Scientist: How does a binder grip a site that mixes greasy loop side chains with exposed backbone and charged groups? The target is a HAD family hydrolase from a Planctomycetota bacterium.

Target sequence: MAGGKPAFVALDWNGTVVPFFGLEPYLGALEIVADWRSQDLLVFVVSRAGQKTIERDVERTGLLNDGVFGCADKGPILQDLCARYGDGILLGDHPTDLRAACTAGIPFLQAGLEGQPRLSEADGYYREWGEVQLLVEALWGSTP

Starting minibinder: MKLSKEERKKAYEKIIRRQFERRIRYLRRRGKPVDIEIKEVVVFDNAADAQGYPDDVDRQIYELDDGTYAVVAFRNV

Colleague: It has to cover the nonpolar surface while giving polar groups partners in place of water. None of these binders has been made or tested, so all structures and binding effects are predictions.

At the start, binder F20, I24, L27 and I36 gather around target F20. The binder's second strand pairs with the backbone of target R48 and G50, while binder R30, D58 and E63 form salt bridges.

Scientist: What do the binder edits R23→L in the first helix and Q51→M in the second do?

Colleague: The design ranks far worse. Binder R23 originally hydrogen-bonds to the backbone of target P19, and binder Q51 to that of target G70 and A72. Neither new side chain can do so, but with no reliable pose, the blame can't be assigned.

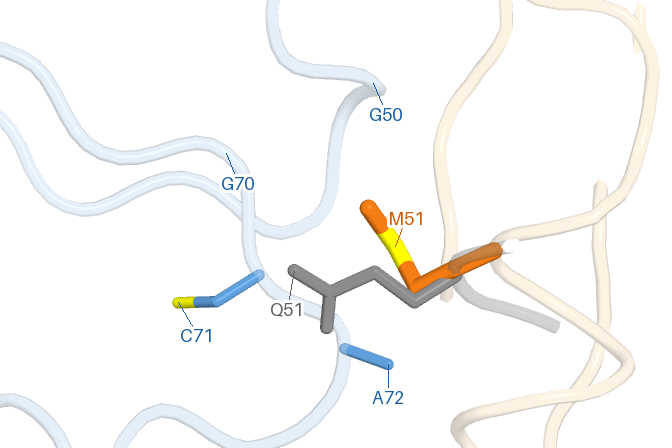
Q51→M near target G70, C71 and A72, with the old side chain gray, the new orange and target residues blue. Dashes in these pictures mark polar contacts in a single prediction; the text follows the consensus of the predictions, so the two can differ.

Scientist: What about I61→V in the second strand?

Colleague: Predicted affinity decreases. Valine keeps the backbone bond to target R48 but, being a carbon smaller, no longer reaches target A49. Binder Q60 also loses its hydrogen bonds, so filling this space may steady the neighboring strand residues.

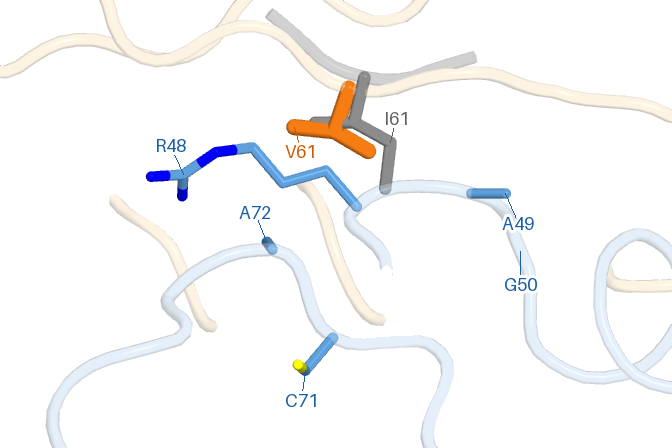
I61→V beside target R48, A49 and A72.

Scientist: And I24→P in the first helix?

Colleague: It ranks much lower. Isoleucine rests against target F20, whereas the proline variant has no dependable placement. Proline lacks the backbone NH that a helix needs, so it probably distorts this whole contact surface.

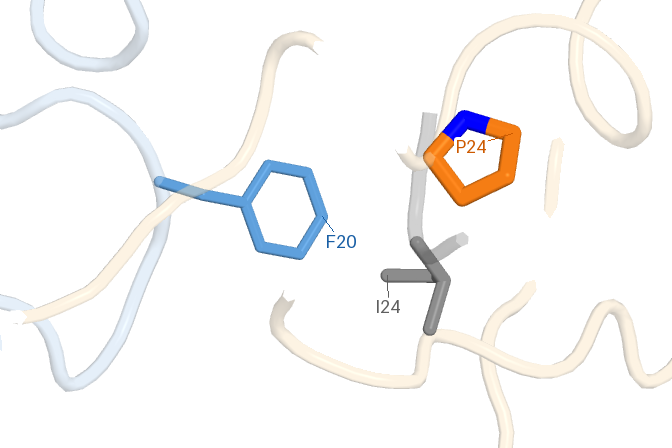
I24→P beside target F20.

Scientist: How do the loop edits V34→H and D55→W fare?

Colleague: The ranking is essentially unchanged, so the start remains the best design so far. Valine only grazes target L23, while histidine contacts target F20, G22 and L23 and bonds to the F21 backbone. Tryptophan, however, gives up aspartate's hold on target K52. The gain and loss may cancel.

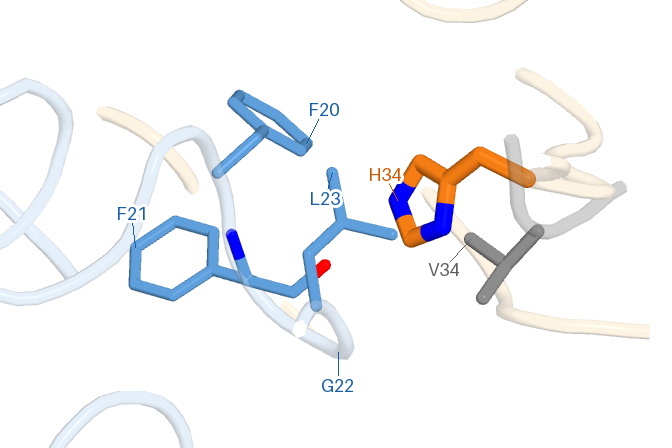
V34→H near target F20, F21, G22 and L23.

Scientist: What happens with R30→D in the first helix and D58→E in the second strand?

Colleague: Predicted affinity decreases sharply, and no convincing complex emerges. Binder R30 pairs with target E114, which aspartate would be expected to repel. Glutamate keeps the charge that binder D58 offers target R56, but lengthens its reach. Either edit could be responsible.

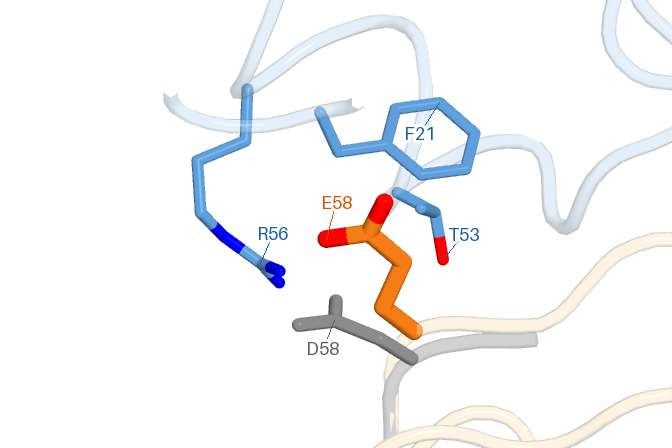
D58→E overlaid on the earlier pose, near target T53 and R56.

Scientist: And R59→I with Q60→K, along that strand?

Colleague: That design ranks far lower, with its binding mode unresolved. Binder R59 pairs with target G50 through backbone, and binder Q60 bonds to target N14 and R48. Lysine would bring positive charge near that arginine, though isoleucine may contribute to the loss too.

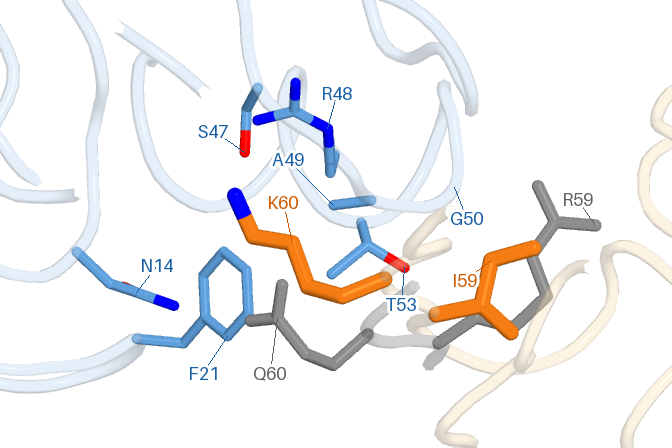
R59→I and Q60→K overlaid on the earlier pose, near target N14, R48 and G50.

Scientist: What does R59→M do alone?

Colleague: It ranks higher and becomes the best design so far. Methionine keeps the backbone bonds to target G50 and T53 and the packing against G50, while binder D58 loses its hydrogen bond to T53. Those contacts don't explain the gain. Removing positive charge near target K52 and R56 might.

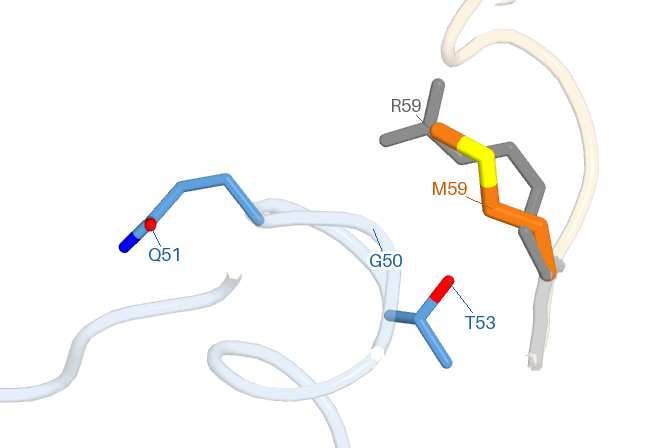
R59→M beside target G50, Q51 and T53.

Scientist: How about D58→P next door?

Colleague: It is predicted to diminish binding greatly. Aspartate lies against target T53 and forms a salt bridge with target R56. Proline only brushes T53 and carries no charge, and its ring may also bend the strand.

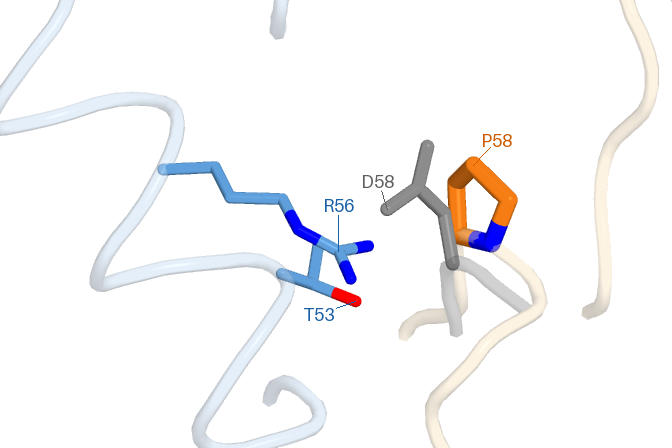
D58→P near target T53 and R56.

Scientist: And Q60→R in the same strand?

Colleague: This ranks far worse, without a trustworthy pose. Glutamine's neutral amide bonds to target N14 and the backbone of target R48. Arginine is probably too long for that space, or unwelcome beside another positive charge.

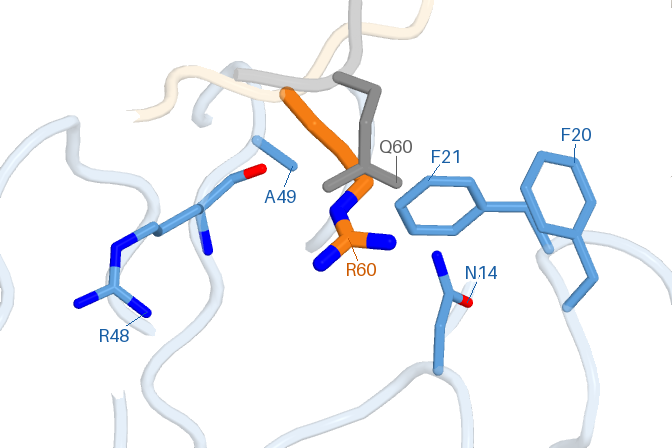
Q60→R overlaid on the earlier pose, near target N14, F21 and R48.

Scientist: What about Q60→N together with the loop edit K32→V?

Colleague: Predicted affinity decreases steeply, and the binder's position becomes uncertain. Asparagine retains the amide but may fall short of target N14 and R48. Valine may likewise miss target L23, which lysine touches. Their effects can't be separated here.

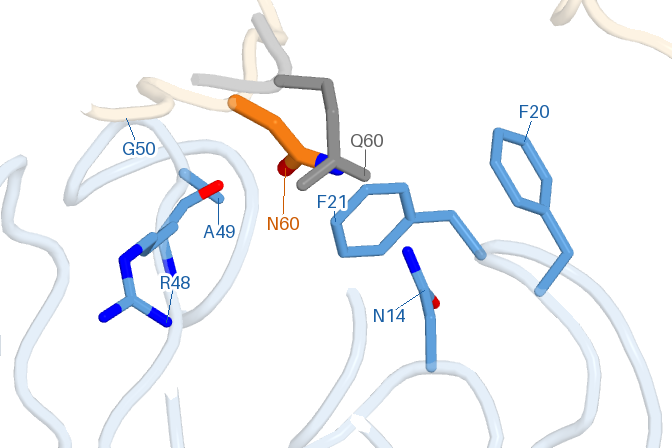
Q60→N overlaid on the earlier pose, near target N14, R48 and A49.

Scientist: What comes of V34→Y in the loop and I36→R in the first strand?

Colleague: The pair ranks much worse. Binder V34 touches target L23 in the best design so far, and binder I36 touches target F20. A bulky ring and a charge could upset this nonpolar patch, though no credible pose shows how.

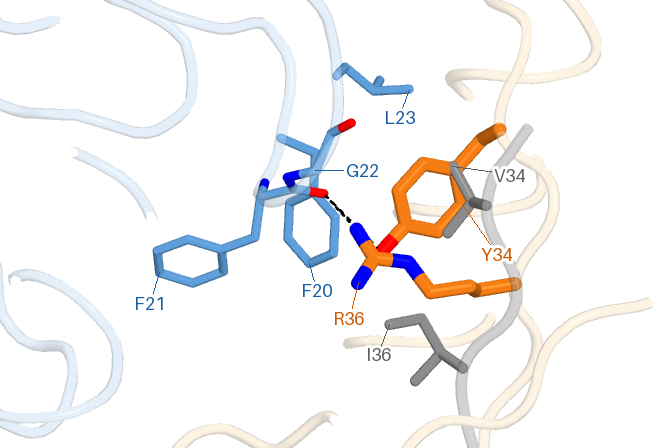
V34→Y and I36→R near target F20, F21 and L23.

Scientist: And D58→E with Y69→Q in the third strand?

Colleague: It ranks far lower and can't be placed reliably. Glutamine removes the ring lying against target A72, while glutamate lengthens the partner of target R56. Both designs with D58→E fare badly, which suggests that length matters, but neither isolates it.

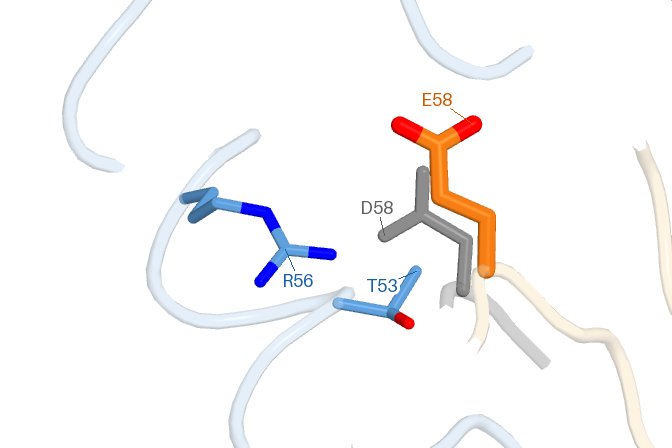
D58→E near target T53 and R56.

Scientist: How do K9→R in the first helix and M59→S in the second strand compare?

Colleague: Predicted affinity increases, and both edits are carried forward. Neither residue at binder position 9 makes lasting target contact. Serine keeps the backbone bonds and swaps methionine's packing for a side-chain hydrogen bond to the backbone of target G50. Binder D58 regains its bond to target T53, although binder Q60 loses its hydrogen bonds. Serine's small hydroxyl plausibly suits exposed backbone, but its contribution isn't isolated.

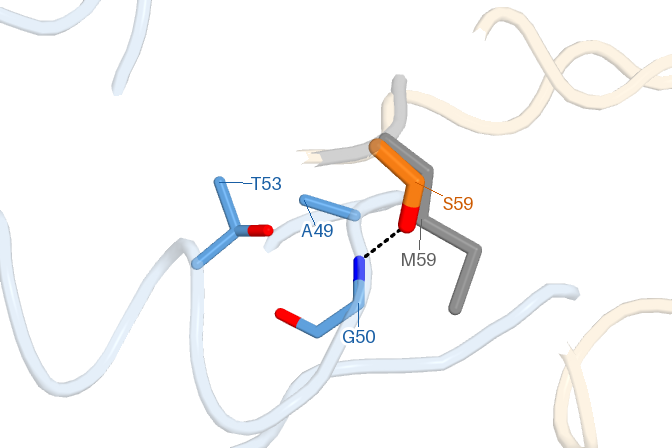
M59→S beside target A49, G50 and T53.

Scientist: What about binder F20→Y in the first helix and Q51→N in the second?

Colleague: Together they are predicted to diminish binding substantially. Tyrosine still meets target F20, although binder I24 no longer does. The shorter asparagine loses glutamine's packing against target C71 and A72 and its bond to the A72 backbone. Lost reach is a plausible cause, but so is the added hydroxyl.

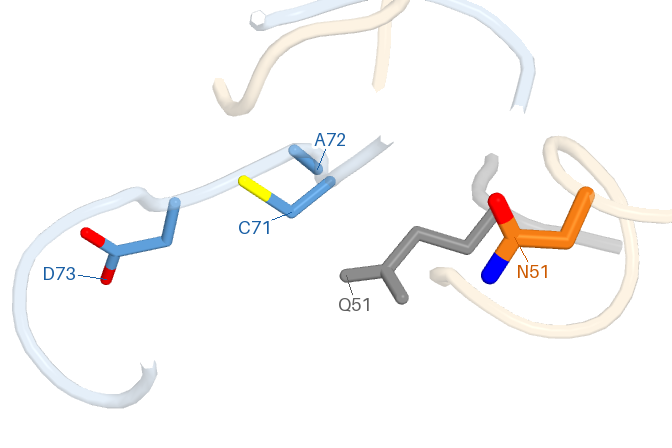
Q51→N near target C71, A72 and D73.

Scientist: And A47→F in the second helix with E63→Q in the second strand?

Colleague: That ranks far worse. Phenylalanine settles against target C71 and A72, where alanine has little contact, but glutamine forfeits the salt bridge to target R99. Elsewhere, some packing against target F20 and L23 disappears as contacts with target E114 form. The ring may shift the binder, or the lost charge may loosen it.

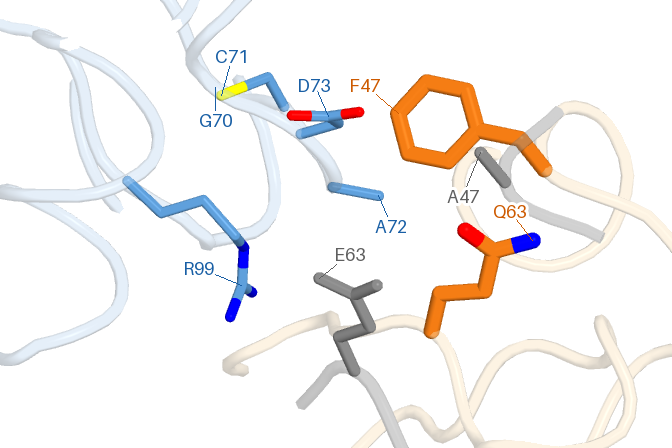
A47→F and E63→Q near target C71, A72, D73 and R99.

Scientist: What do L27→K in the first helix and S59→A in the second strand give?

Colleague: A large decrease in predicted affinity, with no well-defined complex. Lysine puts a charge where leucine covers target F20, and alanine removes the hydroxyl that bonds to target G50. Either could be costly.

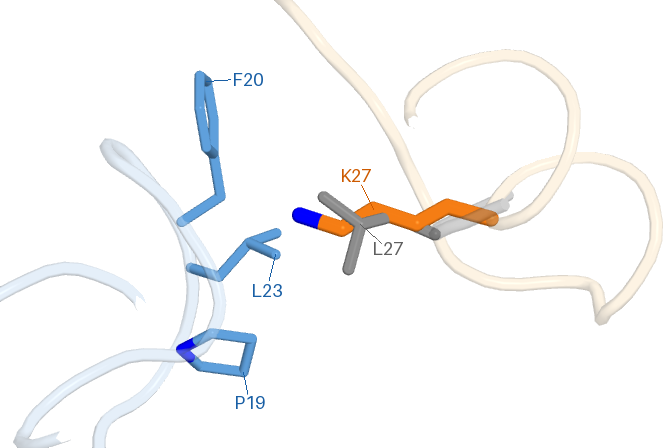
L27→K overlaid on the earlier pose, near target P19, F20 and L23.

Scientist: And L27→T by itself?

Colleague: It ranks lower. Threonine touches target L23 instead of target F20, and binder I24 loses that ring too. Position 27 appears to need a longer, nonpolar side chain to hold the cluster together.

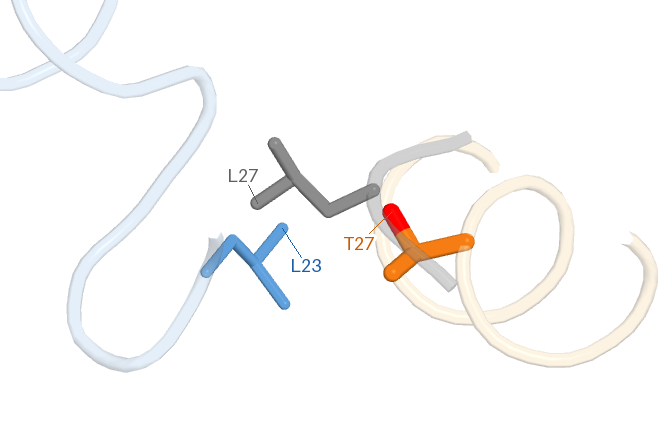
L27→T near target L23, with the old binder overlaid on the new pose.

Scientist: How about the loop edits K32→Y and D55→E?

Colleague: They are predicted to boost binding, making this the best design so far. Tyrosine keeps lysine's contacts with target P19 and L23, and adds packing and a hydrogen bond to target E114. Glutamate still touches target K52 and adds a bond to its backbone. Both seem to reach polar partners without sacrificing packing, so either may contribute.

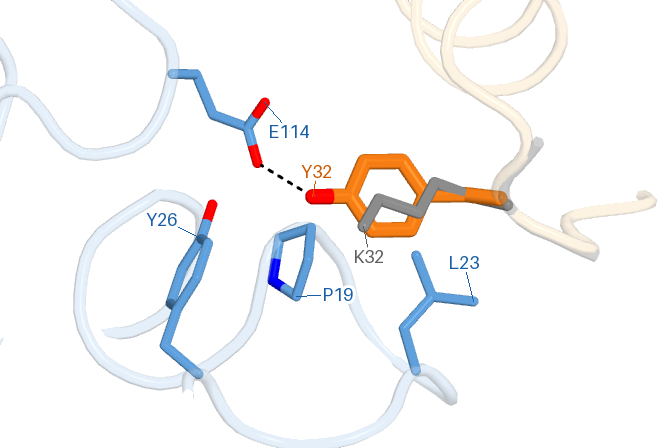
K32→Y among target P19, L23, Y26 and E114.

Scientist: What happens with Q51→M in the second helix and I61→L in the second strand?

Colleague: The design ranks about the same, and neither edit is kept. Methionine trades the hydrogen bond to target A72 for packing that extends to target G70. Leucine preserves isoleucine's contacts with target R48, A49 and A72, while binder E63 loses its bridge to target R99. Methionine is thus tolerable here, which casts suspicion on R23→L in the earlier pair.

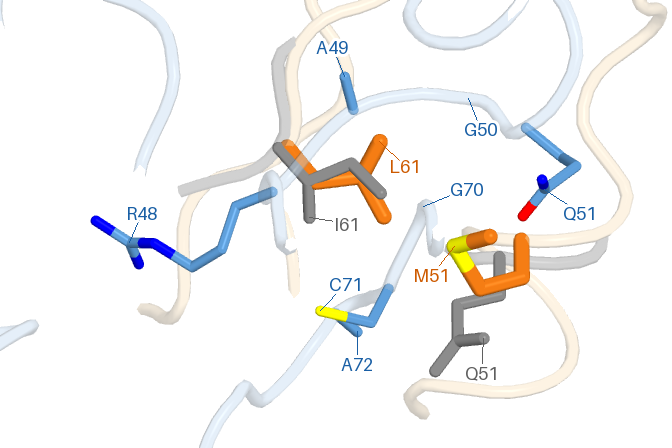
Q51→M and I61→L near target R48, A49, G70, C71 and A72.

Scientist: Which design is best overall?

Colleague: The one carrying K9→R, K32→Y, D55→E and R59→S relative to the start. It ranks far better than the starting design, and its interface is predicted with confidence.

Final sequence: MKLSKEERRKAYEKIIRRQFERRIRYLRRRGYPVDIEIKEVVVFDNAADAQGYPEDVDSQIYELDDGTYAVVAFRNV

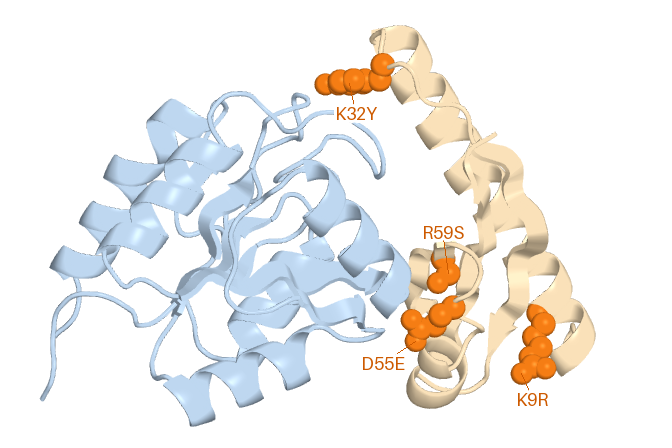
The final complex, with the target pale blue, the binder pale orange and side chains that differ from the start as orange spheres.

Scientist: So what does this target want from a binder?

Colleague: The predictions favor a nonpolar cluster at binder positions 20, 24, 27 and 36 around target F20. They also favor a strand paired with target R48 and G50, with serine or methionine over arginine at binder position 59, and isoleucine, or perhaps leucine, at 61. Tyrosine at 32 and glutamate at 55 are favored as a pair, reaching target E114 and K52.

On the binder, they support keeping R30 opposite target E114, D58 opposite target R56, and a side chain at 51 long enough to reach target C71 and A72. Glutamine remains preferred at 60, although its hydrogen bonds appear dispensable, and the case for the salt bridge from binder E63 is mixed.

They disfavor proline in the contacting helix or strand, arginine at 60, and smaller side chains at 27 and 61. Charges in the nonpolar cluster also look unfavorable, though that evidence comes only from paired edits.